# Fitting a minibinder to a Pyrobaculum PaREP1/PaREP8 protein

This site mixes aromatic rings and aliphatic side chains with charged groups. A binder must cover the greasy surface without crowding it or stranding polar atoms away from water. The target belongs to the archaeal PaREP1/PaREP8 family of Pyrobaculum, and the binder is a helical miniprotein of 78 residues.

Target: MTTHGFVRAGDVLRAAAIAQSRGGEVDFWTLYRLWGTYAVAVLEAAQLWGVLKWAREDDPKARVAYRLAPRGAALLRSAEIRCSVDAYALRGRIRLLTPFGALEVPLDPGHLLSAAYKLAEGCGASPRELYAEVKAVAERAAKAARGLEKWLLG

Starting binder: DVEKLKDDFADAAGKIPKVPNDDKEFKKIFKDFAKKAKKFLKKNAGASNAGELLTMVIAMLEYLEMTNRMAKRIAAQQ

Computed backbone of the complex, before any changes:
């Protein structure tokens, strides 16, 4: 029994996209790194939807690995998912969003670089190129948030 | 030490689909792994990342339960 309620459809598609970016397979630990315990709920939904399937039923070690199913590949094509970055700033932190994952970090170069590497893994993108985009959107979000916070508190 | 627990986890996860209609055997596999996980948590209770290790063990146990549900669903379709 999972401790999570509803699984978002976008998260199931995100798991499919990660599998696609990795040559058609993804293991539980990759999804766990992104979602913690929620990864179990996403995997269950992905299997029920026919988006992911166990990769190798005969190999016990492969039981934590999942293969992108044809239905999952078709859904990704129709969704036209691109690796793009959005950002929100709230209370001095930056929430970075891609179709393939999200995370929240302090606004500083070290945390933004680390975030770009993690997001690039999920996106199948170059960390260097993604970092440039991450930095740009995070700085814009922080500037906008400071103006809004000043207005709200003022 | 985390690597050994992950190996034990993968072994349990691989055995569960082979016994979809045997709840007693599932419970044995689950309990055997849960005992190893409990020992692992006790050994690492003082570690700075003990909270992360607890989260990981909870996820492993939920995964084993999910695996049993999926195995039963597949078996029922045969």
């Amino acid at each position: 029994m999972t401790t999570h309620g509803f699984v978002r459809a976008g998260d199931v598609l995100r798991a499919a996209a990660i599998a696609q970016s990795r040559g058609g397979e993804v293991d539980f630990w990759t999804l766990y790194r992104l979602w913690g315990t929620y990864a179990v709920a996403v995997l269950e939904a992905a299997q029920l939807w026919g988006v992911l399937k166990w990769a190798r039923e005969d190999d016990p070690k492969a039981r934590v690995a999942y293969r992108l199913a044809p239905r999952g590949a078709a859904l990704l094509r129709s969704a036209e998912i691109r690796c793009s970055v959005d950002a929100y700033a709230l209370r001095g932190r930056i929430r970075l969003l891609t179709p393939f994952g999200a995370l929240e970090v302090p606004l500083d170069p070290g945390h933004l670089l680390s975030a770009a590497y993690k997001l690039a893994e999920g996106c199948g993108a170059s960390p260097r190129e993604l970092y440039a985009e991450v930095k740009a959107v995070a700085e814009r979000a922080a500037k906008a948030a400071r103006g809004l916070e000043k207005w709200l508190l003022g | 030490d985390v690597e050994k627990l992950k190996d034990d986890f993968a072994d349990a996860a691989g055995k569960i689909p082979k016994v979809p209609n045997d709840d007693k055997e599932f419970k044995k596999i689950f309990k055997d792994f849960a005992k190893k996980a409990k020992k692992f948590l006790k050994k690492n209770a003082g570690a700075s990342n003990a909270g992360e290790l607890l989260t990981m063990v909870i996820a492993m146990l939920e995964y084993l339960e999910m695996t049993n549900r999926m195995a039963k669903r597949i078996a029922a379709q045969q």

All structures and binding effects here are computed, not observed. Every mutation is in the binder, and each mutant is compared with the parent sequence, the best design up to that point.

## The target's Trp54 and the facing helices

Binder Pro17, in helix 1, rests against target Trp54. Does p.Pro17Lys help, hurt or make no difference?

Prediction: It helps, and this mutant becomes the parent sequence. Lys17 keeps the ring contact and adds a hydrogen bond to the backbone of target Arg63. Lysine probably suits this spot because its hydrocarbon stem can lie on a ring while its tip reaches a polar partner.

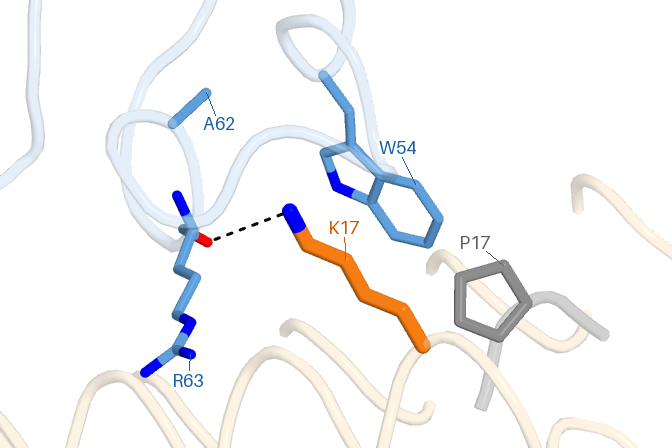
The mutation p.Pro17Lys near target Trp54, Ala62 and Arg63, with the old side chain gray, the new one orange and target residues blue. Only one of the repeated predictions is pictured each time, with dashes for its possible hydrogen bonds; the discussion ignores those that don't recur across predictions.

Binder Asp7 has no steady contact, Met66 lies on target Val40 and Glu44, and Ala71 and Ile74 touch target Trp54. Do p.Asp7Tyr, p.Met66Arg, p.Ala71Val and p.Ile74Val together weaken or strengthen the association?

Prediction: They weaken it greatly. Arg66 forms a salt bridge with target Glu44 and a hydrogen bond to target Thr2, but Val71 only grazes Trp54 and Val74 loses it. Poorer packing or a charge beside nonpolar surface may outweigh the new bonds, though no single mutation can be blamed.

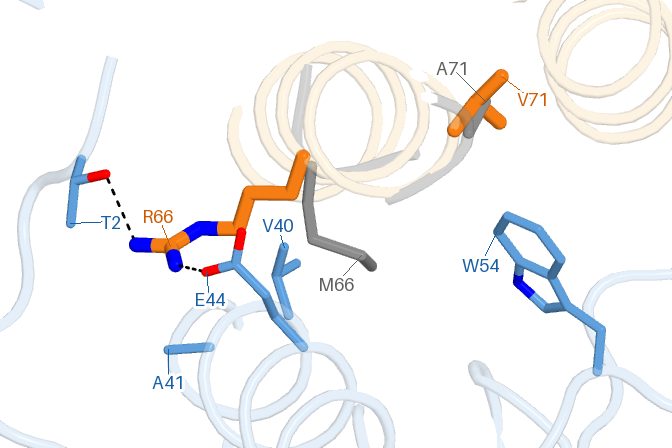
The mutations p.Met66Arg and p.Ala71Val near target Thr2, Val40, Glu44 and Trp54, with the parent overlaid on the mutant's pose.

Binder Ala59, in helix 3, sits against target Tyr32 and Thr37. Is p.Ala59Ile likely to hurt the interaction?

Prediction: Yes, badly. Ile59 additionally reaches target Phe28, but binder Met56 loses its backbone hydrogen bond to Tyr32. The branched side chain probably pushes the helix out of a close fit.

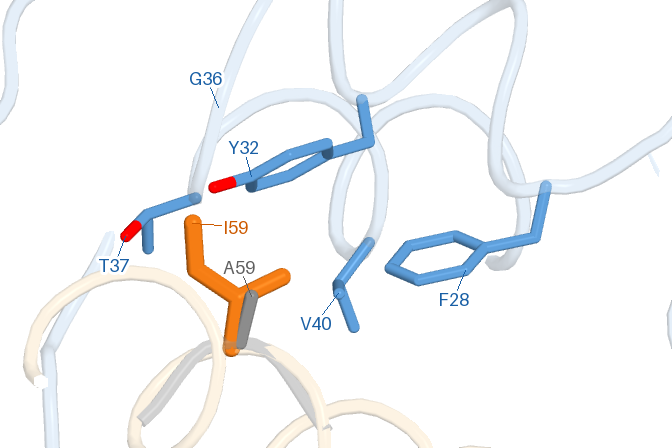
The mutation p.Ala59Ile near target Phe28, Tyr32 and Thr37, with the parent overlaid on the mutant's pose.

Binder Lys17 touches target Trp54 and bonds to the backbone of target Arg63. How does p.Lys17Trp rate?

Prediction: It hurts. Trp17 still meets Trp54, but the hydrogen bond disappears and binder Ile74 loses its contact with that ring. A bulky, rigid group seems less suited to this spot than a flexible one with a polar tip.

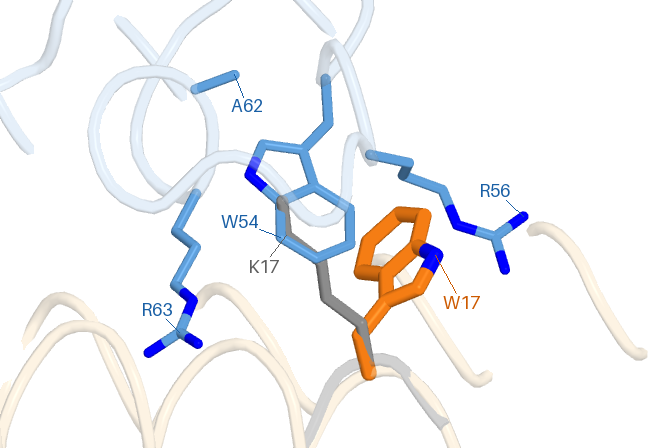
The mutation p.Lys17Trp near target Trp54, Arg56 and Arg63.

## The face of helix 1

Binder Phe9 nestles against target Phe28, Trp29 and Val64. Does p.Phe9Met weaken or strengthen the association?

Prediction: It does neither, and the parent sequence stays. Met9 gives up Val64 but keeps both aromatic partners, suggesting that hydrophobic bulk matters more here than a ring.

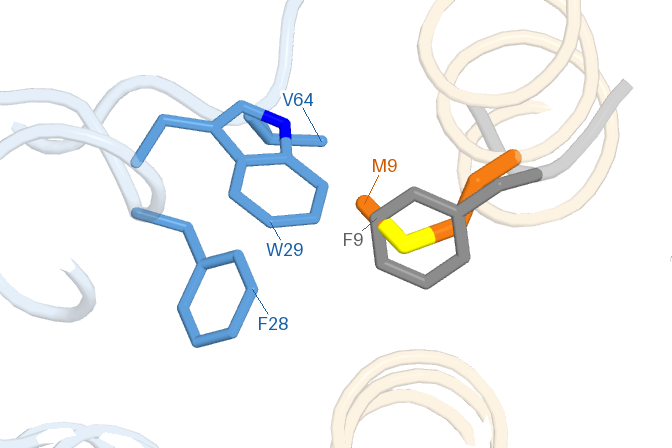
The mutation p.Phe9Met near target Phe28, Trp29 and Val64.

Binder Ala13 only brushes target Arg63 and Val64. Would p.Ala13Ile harm the interaction?

Prediction: No, it stays about the same, and the mutation is not kept. Ile13 remains marginal. Binder Met66 gains target Leu43, while binder Phe9 loses Val64 and Lys17 loses its hydrogen bond. These shifts may cancel, which also cautions against crediting that bond alone for lysine's advantage.

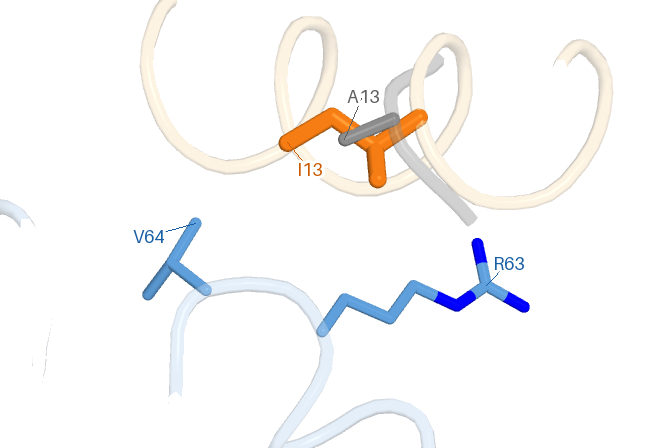
The mutation p.Ala13Ile near target Arg63 and Val64.

## Helix 3 and the target's Arg63 loop

Binder Ala59 meets target Tyr32 and Thr37. Binder Tyr63 lies against target Phe28, Val64 and Tyr66, hydrogen bonding to the last. Binder Arg69 pairs with target Glu44, and binder Met70 covers target Gln47 and Leu48. Is the combination of p.Ala59Leu, p.Tyr63Gln, p.Arg69Ile and p.Met70Arg helpful, harmful or neutral?

Prediction: Very harmful. No reliable bound arrangement emerges, so new contacts cannot be read. Crowding at 59, loss of the ring or salt bridge, and a charge at 70 are all plausible causes.

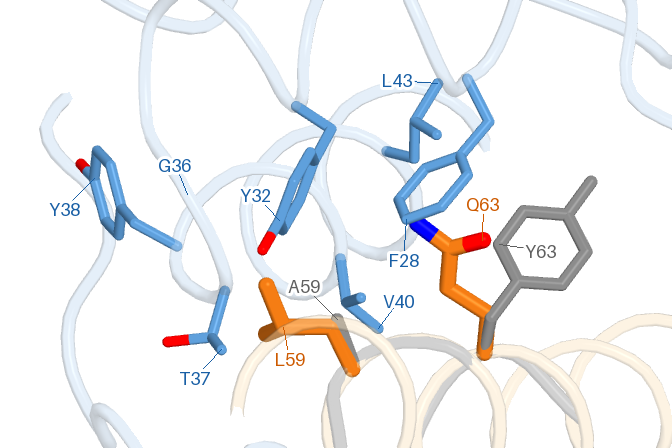
The mutations p.Tyr63Gln and p.Ala59Leu placed on the parent's pose, near target Phe28, Tyr32, Thr37 and Val40.

Binder Asp11, in helix 1, makes glancing contact with target Arg63. Does p.Asp11Ala loosen or tighten the association?

Prediction: Neither, so aspartate stays. Ala11 skims the same arginine, and the acid apparently contributes little in this parent sequence.

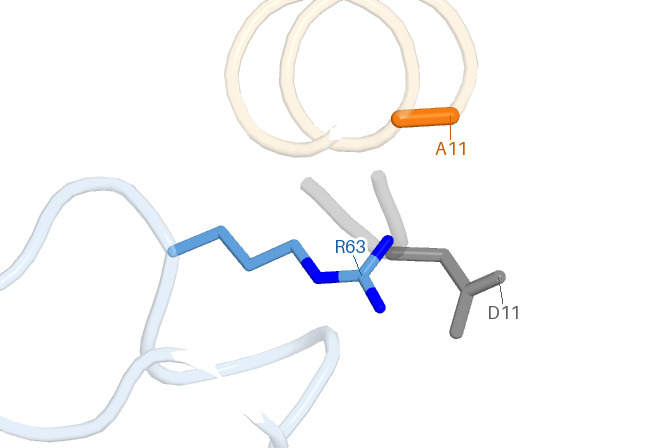
The mutation p.Asp11Ala beside target Arg63.

Binder Thr55 grazes target Tyr32 and Thr37, and binder Glu62 leans on target Val40. Binder Tyr63 contacts target Phe28, Val64 and Tyr66, while binder Arg69 pairs with target Glu44. Are p.Thr55Leu, p.Glu62Asn, p.Tyr63Glu and p.Arg69Trp together likely to hurt?

Prediction: Yes, severely, and the binder's placement becomes uncertain. An acid at 63 would be costly to bury among hydrophobic residues, and tryptophan cannot replace a salt bridge, but these effects are not tested separately.

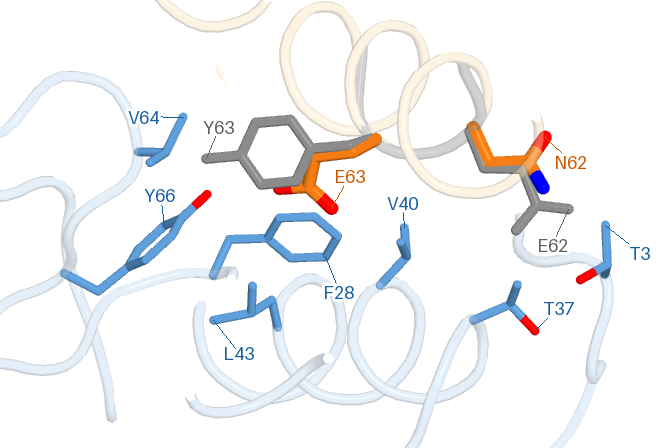
The mutations p.Tyr63Glu and p.Glu62Asn placed on the parent's pose, near target Phe28, Val40, Val64 and Tyr66.

## The margins and the Val40 patch of the target

Binder Ala13 brushes target Arg63 and Val64. Binder Val19, in a loop, and Leu54 and Glu65, in helix 3, have no steady target contact. How do p.Ala13Val, p.Val19Ile, p.Leu54Lys and p.Glu65Gln rate together?

Prediction: They help, and all four enter the parent sequence. Val13 still only skims the target, and the other three make no lasting contact. Binder Met66 gains target Leu43, but so it does with the neutral p.Ala13Ile. The contacts do not explain the improvement, which might arise within the binder's own fold or surface.

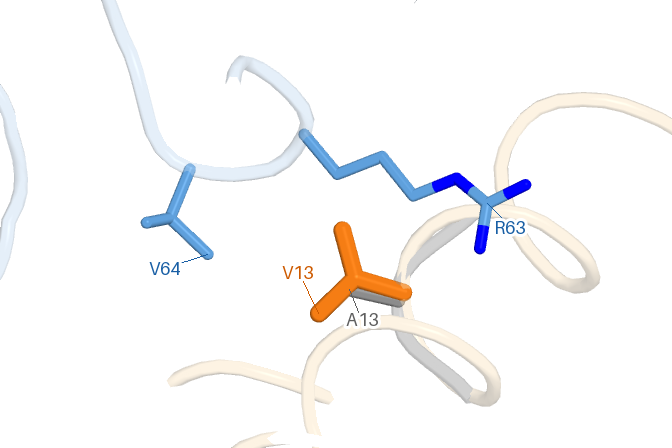
The mutation p.Ala13Val near target Arg63 and Val64, with the parent overlaid on the mutant's pose.

Binder Asp11 now forms a salt bridge with target Arg63, and binder Val13 grazes that arginine and target Val64. Binder Glu52 brushes target Tyr32, and binder Met66 spans target Val40, Leu43 and Glu44. Do p.Asp11Gly, p.Val13Leu, p.Glu52Asp and p.Met66Leu weaken or strengthen the association?

Prediction: They weaken it sharply, leaving no dependable model of the complex. Glycine removes the salt bridge and may loosen helix 1, while branched leucine may fit less well than methionine at 66. The cause remains unresolved.

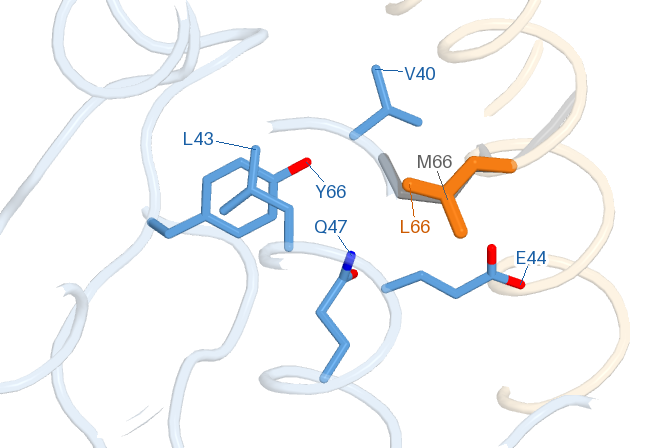
The mutation p.Met66Leu placed on the parent's pose, near target Val40, Leu43 and Glu44.

Binder Glu62 leans on target Val40. Would reversing its charge with p.Glu62Lys hurt the interaction?

Prediction: No, it changes little, and glutamate stays. Lys62 touches Val40 and also target Thr37. The contact probably relies on the hydrocarbon stem that both residues offer.

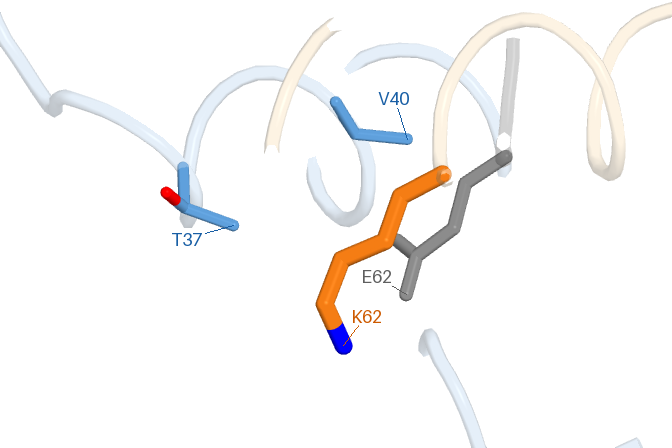
The mutation p.Glu62Lys near target Thr37 and Val40.

## Along helix 3 and the target's aromatic residues

Binder Met70 covers target Glu44, Gln47 and Leu48. Is p.Met70Ile helpful, harmful or neutral?

Prediction: Neutral, and it is not carried forward. Ile70 trades Glu44 for target Trp54, while binder Met66 loses target Leu43. This patch seems to accept either hydrophobic shape.

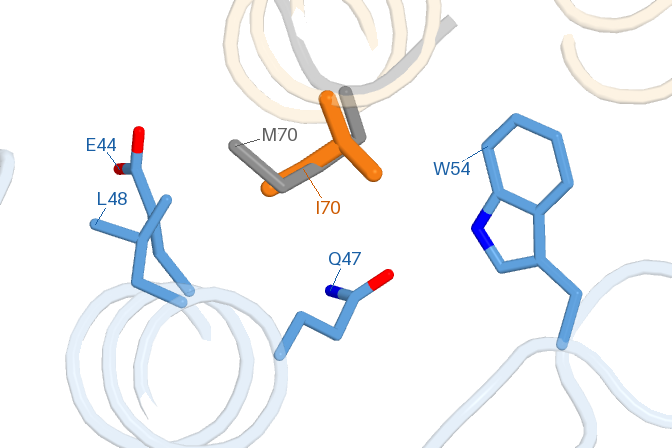
The mutation p.Met70Ile near target Glu44, Gln47, Leu48 and Trp54.

Binder Met60 rests on target Trp29. Does p.Met60His weaken or strengthen the association?

Prediction: It weakens it. His60 touches target Phe28 and hydrogen bonds to Trp29, but neither it nor binder Met56 now packs against that tryptophan. The polar bond apparently cannot repay the lost hydrophobic cover.

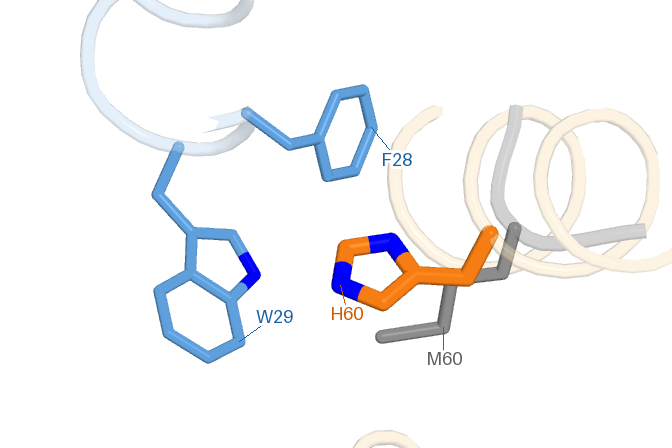
The mutation p.Met60His near target Phe28 and Trp29.

Binder Ile74, near the end of helix 3, touches target Trp54. Is p.Ile74Leu likely to do harm?

Prediction: No, the interaction is much the same, and isoleucine stays. Leu74 keeps the contact, probably because it offers equal hydrophobic bulk.

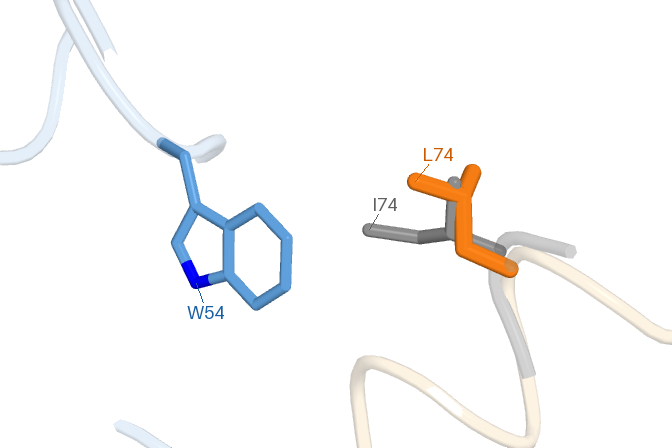
The mutation p.Ile74Leu beside target Trp54.

Binder Lys6 lies on target Trp29, and binder Ala10 grazes target Arg63. Binder Tyr63 contacts target Phe28, Val40, Val64 and Tyr66, with a hydrogen bond to the last, and binder Arg69 pairs with target Glu44. How do p.Lys6Ala, p.Ala10Thr, p.Tyr63Ser and p.Arg69Ser rate together?

Prediction: They hurt greatly, and no convincing bound position is found. Three long or bulky side chains shrink, probably leaving gaps and removing polar links. Every mutant that replaces binder Tyr63 also replaces Arg69, so their importance cannot be separated.

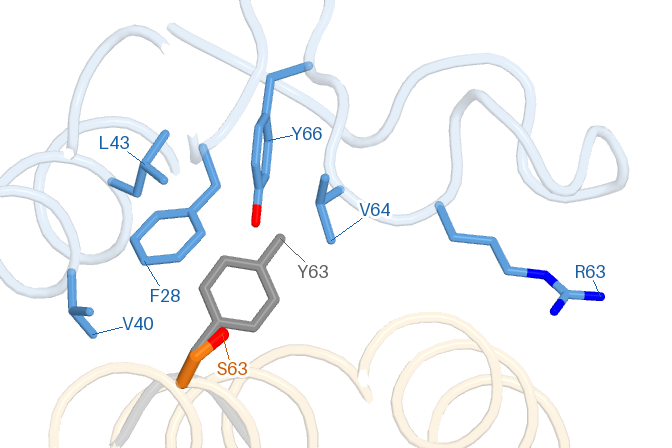
The mutation p.Tyr63Ser placed on the parent's pose, near target Phe28, Val40, Val64 and Tyr66.

## The whole interface

The best design carries p.Ala13Val, p.Pro17Lys, p.Val19Ile, p.Leu54Lys and p.Glu65Gln. It is predicted to bind far better than the starting binder, with a confidently modelled interface.

Final binder: DVEKLKDDFADAVGKIKKIPNDDKEFKKIFKDFAKKAKKFLKKNAGASNAGELKTMVIAMLEYLQMTNRMAKRIAAQQ

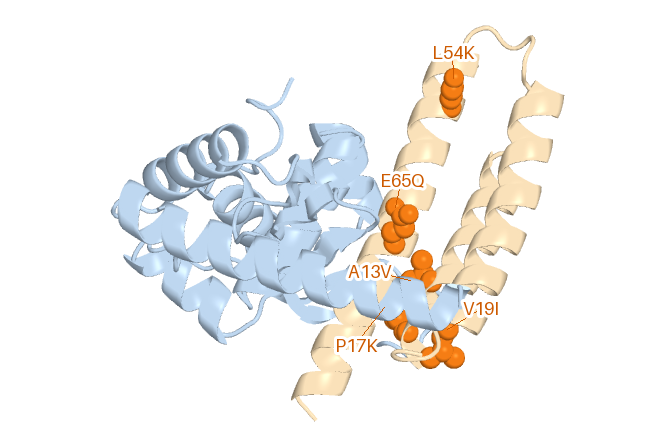
The final complex, with the target pale blue, the binder pale orange and side chains that differ from the start shown as orange spheres.

The predictions favor hydrophobic cover for the target's aromatic residues: phenylalanine or methionine at binder position 9, methionines at 56 and 60 against target Trp29, and isoleucine or leucine at 74 against target Trp54. Binder position 70 takes methionine or isoleucine beside target Leu48. Position 59 does better with small alanine, and position 17 with flexible, polar-tipped lysine. Either charge is tolerated at 62.

They also favor retaining binder Tyr63 in its hydrophobic surroundings, Met66 over target Val40, and Arg69 opposite target Glu44, although that evidence comes only from combined mutations. The changes to avoid are added bulk at 59, tryptophan at 17, and trading hydrophobic packing for a polar bond at 60.